The target is a DUF2249 domain-containing protein from Pseudomonadota, or possibly one domain of it.

Target sequence: MEGSDEILVDARGLAAPEPLERVMDALDTLGPGQTIRLLLHREPFPLYELLAERGYAHATHEDVEGNYVILIRSSHDPTAPPARE

Starting binder sequence: MSKKEVLRVMYKAIEEFLEELAKKEGKSKKDYDYEAAILEKGYGGNAMIAIYIYKGKEPIIFVDITLNKKKGLSKEEIRNIILNALREAYKKIQ

The predicted pose of the binder on its target:
């Protein structure tokens, strides 16, 4: 049975710096074709700069409940979310 | 000093600032949160600390702090640099 194509990091309700630490741990396990789905109650602006520095792309949307959903993938993966600007 | 030690000093300084901020605004520290990162690529042998302070979902304070990695700054010096930057940013939004 193949593993999931998606790694869920639900950091809603966690105080800094725990959300960033969990994302960084998940990035260490990210393989080809995998995506991290990160859930947060606020938009994590410094994370976007850190992701770009490390060669990751992200796409962010707000769901109907007001959660931020951030999809993270390698910038060089053909299925990765488009890089922000 | 290692990146991990700088991160710990950074987090502790931000937490201290949030306590100050909460007291000044008559709020709970729990009304505030932050995100922070240390960026190193493209900074010419320096590190850049980026800090956002949030009230709920809204970022209310943003600071960029450049540290010269070759300067050998102590924990106390790094703490003071961060706190002063945050305090100065707070003054500008009042």

All structures and outcomes here come from computation, and none has been measured in an experiment.

What does the substitution K57R do in a binder loop, where the lysine forms a salt bridge with target E62, hydrogen bonds to the backbone of G66 and rests against Y68? The variant is expected to be a stronger binder and becomes the running best. Arginine keeps the links to E62 and G66 and adds a hydrogen bond to the target's H41 backbone, while binder D33 comes against target A15. The guanidinium group probably helps by offering more hydrogen bond donors with the same charge.

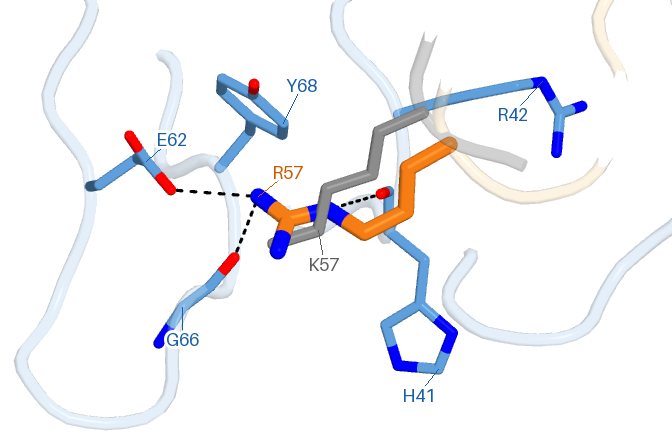
K57R with target H41, R42, E62, G66 and Y68, showing the old side chain in gray, the new one in orange and the target's residues in blue. In every panel, a dashed line is a polar contact in that particular model; a bond that most other predictions lack is treated as absent in the text.

How does P59D fare in the binder's third strand, where the proline only grazes target F45? A far weaker binder is expected, and P59 stays. No reliable bound arrangement emerges. So faint a contact hardly explains the loss, though a charge beside a phenyl ring may be costly, or the strand may depend on proline's rigidity.

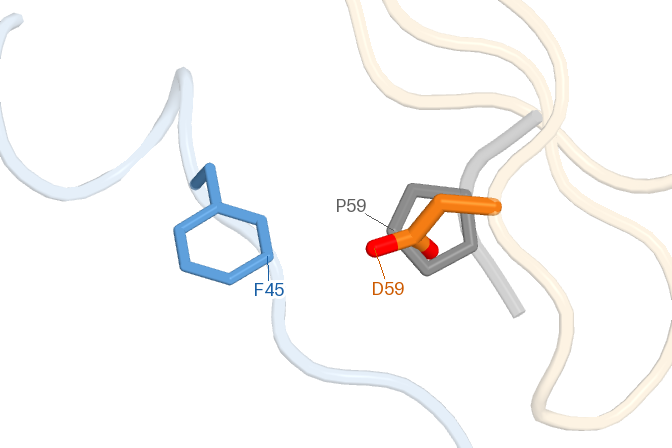
P59D laid onto the earlier design's pose, beside target F45.

What follows from R57Q, given that the binder's arginine pairs with target E62 and bonds to the backbones of H41 and G66? This variant is expected to be a much weaker binder, so R57 remains. Its placement on the target is uncertain. Glutamine can donate hydrogen bonds, but it is shorter and neutral, which suggests that reach, charge or both matter here.

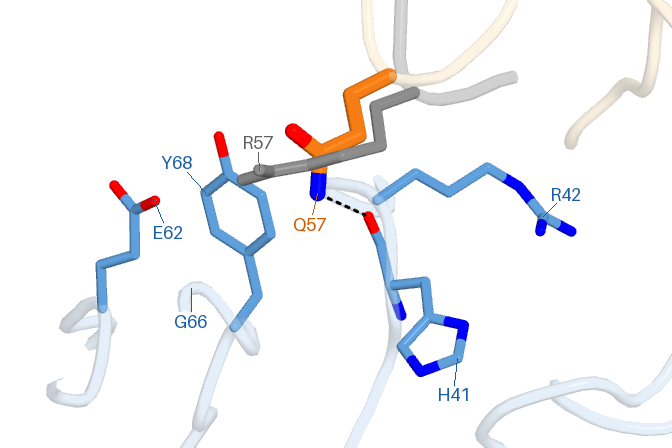
R57Q with target H41, R42, E62, G66 and Y68.

Binder A37, in the first strand, lies against target P46 and L50, so what happens with A37R? The expectation is a far weaker binder, and the alanine is kept. The modelling finds no convincing complex. A methyl group suits a close, nonpolar contact, whereas arginine probably brings too much bulk and a charge that is hard to bury.

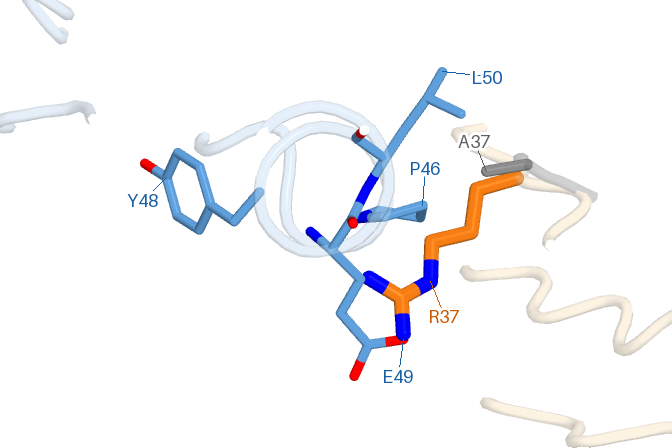
A37R laid onto the earlier design's pose, with target P46, Y48, E49 and L50.

And A36P, at the neighboring binder position, where alanine just brushes target L20 and P46? It is expected to be a much weaker binder and is set aside. No dependable pose is found. Proline lacks a backbone NH and restricts the chain's angles, so it may distort a strand that presents many of the binder's contacts.

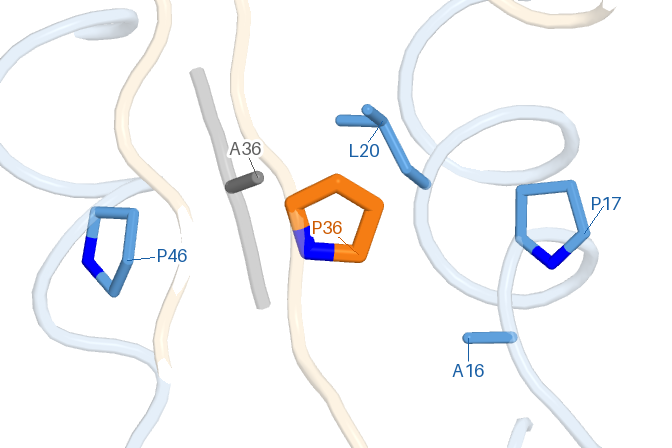
A36P with target A16, P17, L20 and P46.

What about K41A, in a binder loop where lysine lies against target E53 and hydrogen bonds to it through its own backbone? The result is expected to be a far weaker binder, leaving K41 in place. The variant has no well-defined position on the target. Alanine could still make the backbone bond, so the likelier loss is a side chain large enough to cover E53 or support the loop.

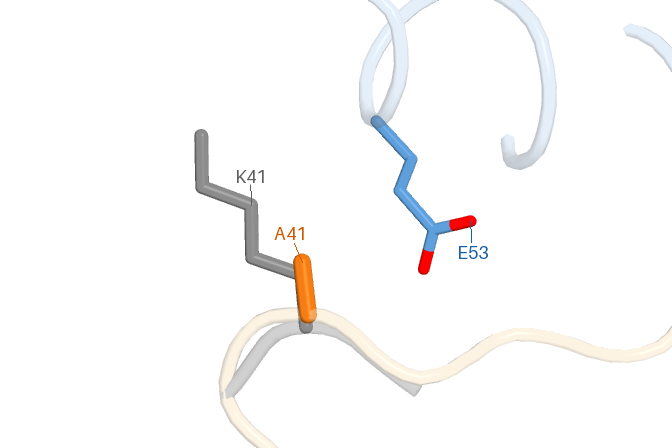
K41A beside target E53.

Does E15D matter in the binder's first helix, where glutamate makes only glancing contact with target A16? The variant is expected to be about as strong a binder as the running best, which is unchanged. Aspartate has no lasting contact with the target. This position seems to sit at the rim, where shortening the side chain costs little.

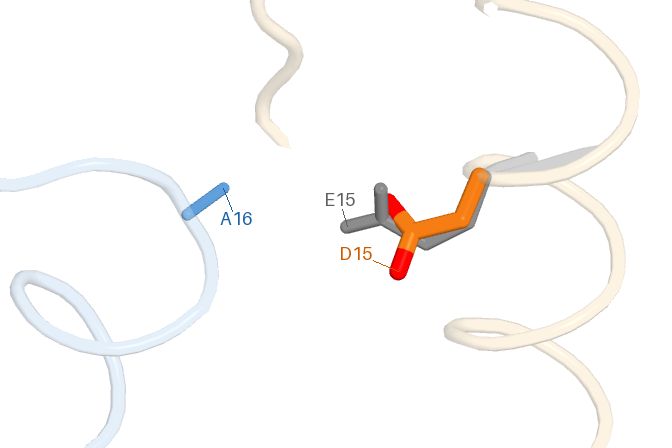
E15D beside target A16.

How does R57N compare with the binder's arginine and its bonds to target H41, E62 and G66? A much weaker binder is expected, and R57 is retained. The complex cannot be modelled with confidence. Asparagine is neutral and shorter even than glutamine, so it presumably cannot span the distance to these partners or balance the charge of E62.

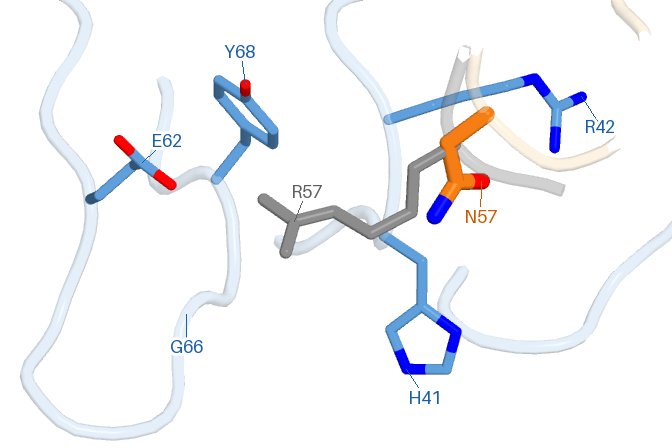
R57N with target H41, R42, E62, G66 and Y68.

In the binder's second strand, Y52 sits against target F45 and P46, so what comes of Y52W? This is expected to be a far weaker binder, and the tyrosine stays. No trustworthy pose results. Both residues are aromatic, so the likely trouble is shape, with the broader indole failing to fit where a single ring does.

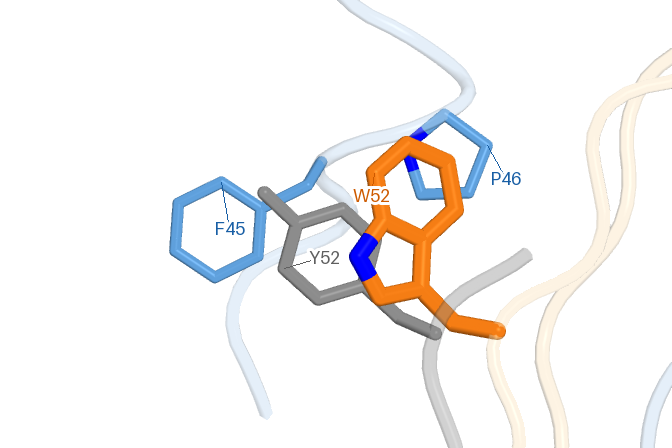
Y52W with target F45 and P46.

What is the effect of L39Y in the binder's first strand, where leucine nestles against E49, L50 and E53 of a target helix? The variant is expected to be a weaker binder, so L39 is kept. Tyrosine still meets E49 and E53 but loses L50. Binder K41 lets go of target E53, and binder R57 loses its bond to G66. Binder K3 gains a salt bridge to E53, but binder E40 now sits near that same negative charge. The larger ring seems to shift the binder out of a fit that leucine allows.

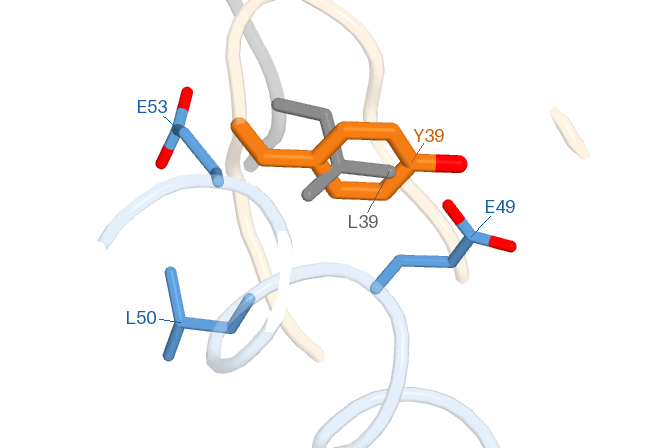
L39Y with target E49, L50 and E53.

Near the other end of that binder strand, Y34 rests on target A16, so how does Y34W turn out? It is expected to be a far stronger binder and becomes the running best, together with R57. Tryptophan covers both A16 and P17 of the target, and binder Y54 settles against target F45. Binder D33 gives up its packing on A15 and R42 and its bond to the A16 backbone. The wider ring probably outweighs those losses by burying more nonpolar surface, and proline is a good partner for an aromatic face.

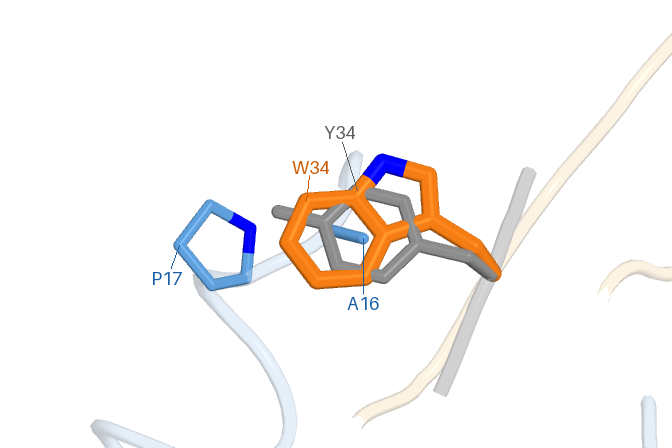
Y34W with target A16 and P17.

What does K41Y do to the binder loop, where lysine holds target E53 by packing and a backbone hydrogen bond? An equally strong binder is expected, more or less, and the running best keeps K41. Tyrosine preserves both interactions, and elsewhere binder D33 gains a hydrogen bond to target H41. Set beside the alanine trial, this suggests that position 41 needs a sizeable side chain but not a positive charge.

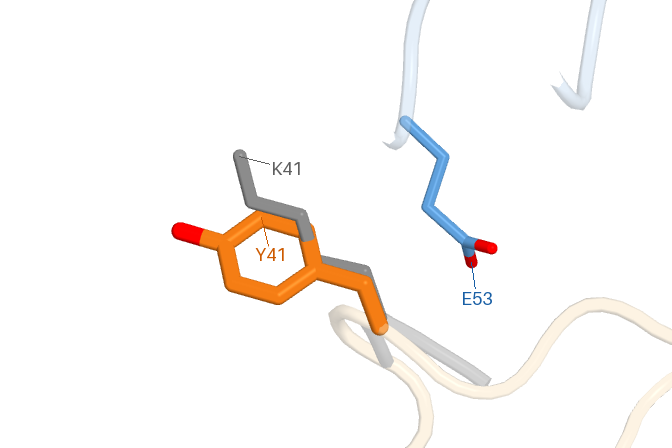
K41Y beside target E53.

Binder R57 now lies against target R42 and Y68, pairs with E62, and hydrogen bonds to Y68 and the G66 backbone, so what does R57H bring? The variant is expected to be a much weaker binder and is not carried forward. Its docking is unresolved. Histidine is short and mostly uncharged at neutral pH. Together with the glutamine and asparagine trials, this points to a need for the length and positive charge that lysine and arginine share.

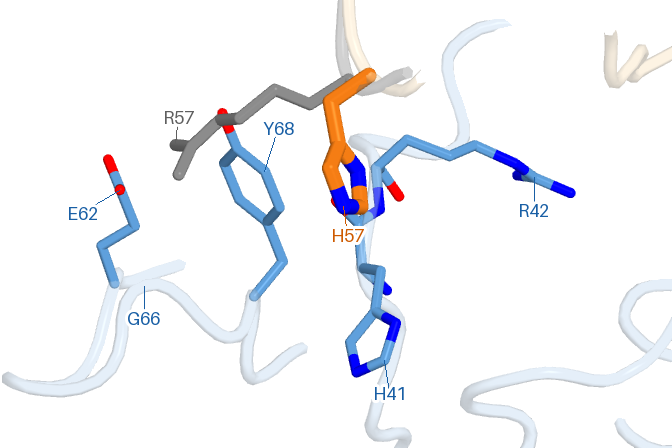
R57H laid onto the earlier design's pose, with target H41, R42, E62, G66 and Y68.

What happens with A50P in the binder's second strand, where alanine only skims target P46 and E49? A stronger binder is expected, and P50 joins W34 and R57 in the running best. The proline sits properly against P46, and binder D33 gains a hydrogen bond to target H41. Its ring probably fills space that the methyl group leaves open, and it may also steady the backbone. The contrast with A36P suggests that proline's value depends on its exact place in the sheet.

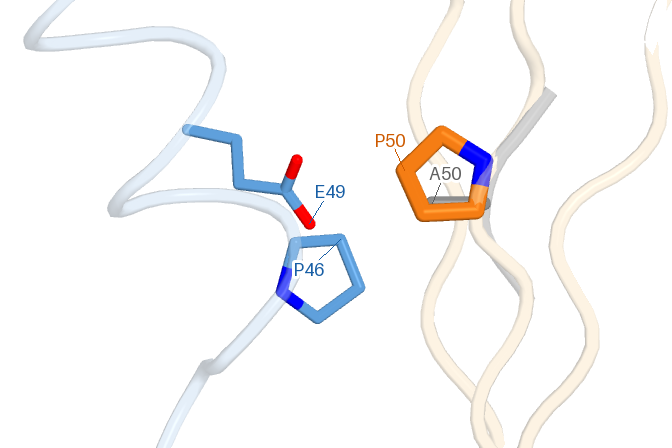
A50P with target P46 and E49.

What about A36G, which removes the binder methyl group that lightly touches target L20 and P46? The expected result is a far weaker binder, and A36 remains. No clear binding geometry emerges. Glycine loosens a strand while proline constrains it, so the two trials suggest that this position needs an ordinary strand backbone, perhaps along with alanine's small nonpolar contact.

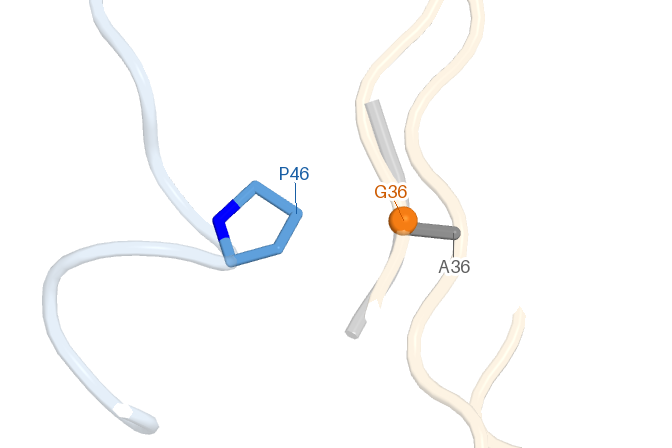
A36G laid onto the earlier design's pose, beside target P46.

Does Y43K make a difference in a binder loop, where tyrosine is only just in contact with target E53? The variant is expected to be a binder of similar strength, and Y43 is kept. Lysine forms no persistent contact with the target. An opposite charge nearby does not guarantee a salt bridge, and this flexible side chain may simply stay in the solvent.

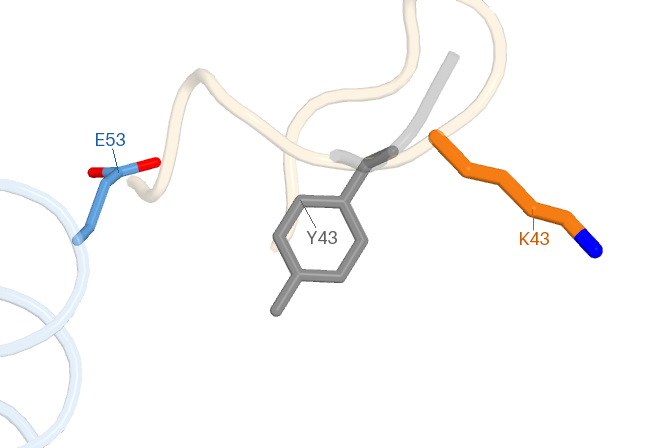
Y43K beside target E53.

How does E15I fare, replacing the binder glutamate at the edge of target A16 with a nonpolar residue? It is expected to be neither a stronger nor a weaker binder to any real degree, so E15 stays. Isoleucine finds no stable contact with the target. As with aspartate, the position appears too peripheral for its chemistry to count for much.

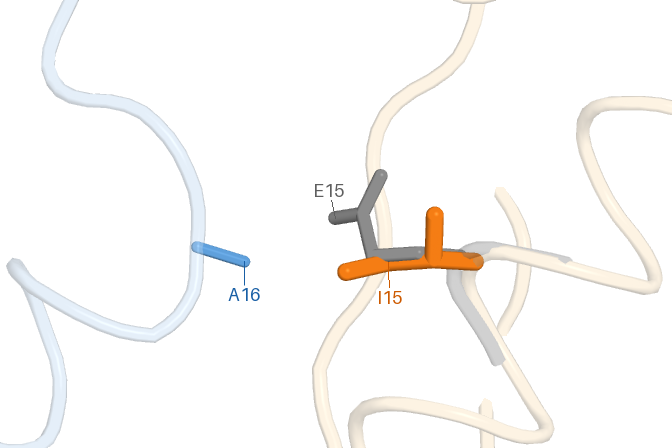
E15I beside target A16.

What follows from E35Q in the binder's first strand, where glutamate lies against target R42, P44 and P46, forms a salt bridge with R42 and hydrogen bonds to the backbone of L47? A far weaker binder is expected, and E35 is retained. Glutamine still touches P44 and P46 and bonds to the F45 backbone, but the links to R42 and L47 are gone. The binder's D33, W34 and Y54 lose contacts with target H41, R42 and F45, respectively, despite new ones from binder D33 to A16 and R42 and from binder G56 to R42. Since the two side chains are nearly the same size, the carboxylate itself probably anchors this region.

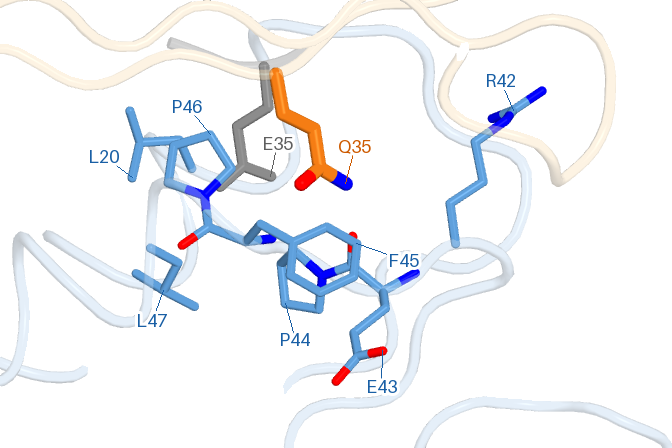
E35Q with target L20, R42, E43, P44, F45, P46 and L47.

The best design overall combines K57R, Y34W and A50P. It is expected to be a far stronger binder than the starting design, and its interface is predicted with confidence.

Final binder sequence: MSKKEVLRVMYKAIEEFLEELAKKEGKSKKDYDWEAAILEKGYGGNAMIPIYIYKGREPIIFVDITLNKKKGLSKEEIRNIILNALREAYKKIQ

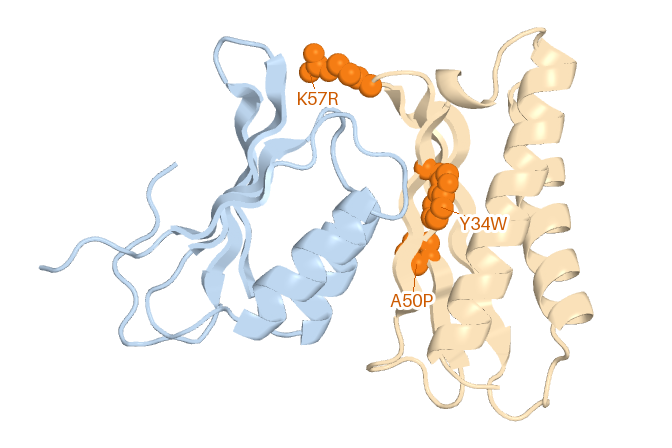
The final complex, with the target in pale blue, the binder in pale orange and the side chains that differ from the start as orange spheres.

For this target, the predictions favor a binder sheet fitted closely over the stretch from R42 to E53. At its center, they favor glutamate at binder position 35 to engage target R42 and the L47 backbone. Around the target's nonpolar F45, P46 and L50, they favor alanine at binder 36 and 37, leucine at 39, proline at 50 and 59, and tyrosine at 52. Binder Y54 also covers target R42 and F45, though no trial varies it.

On the flanks, the predictions favor tryptophan at binder 34 over target A16 and P17, and a long positive side chain, preferably arginine, at binder 57 facing target E62 and Y68. Binder 41 seems to need bulk against target E53, from either lysine or tyrosine, while binder 15 and 43 are indifferent to the substitutions tried. The changes to avoid in the binder, as predicted, are neutralizing 35 or 57, enlarging 37, 39 or 52, trimming 41 to alanine, placing an acid at 59, and putting glycine or proline at 36.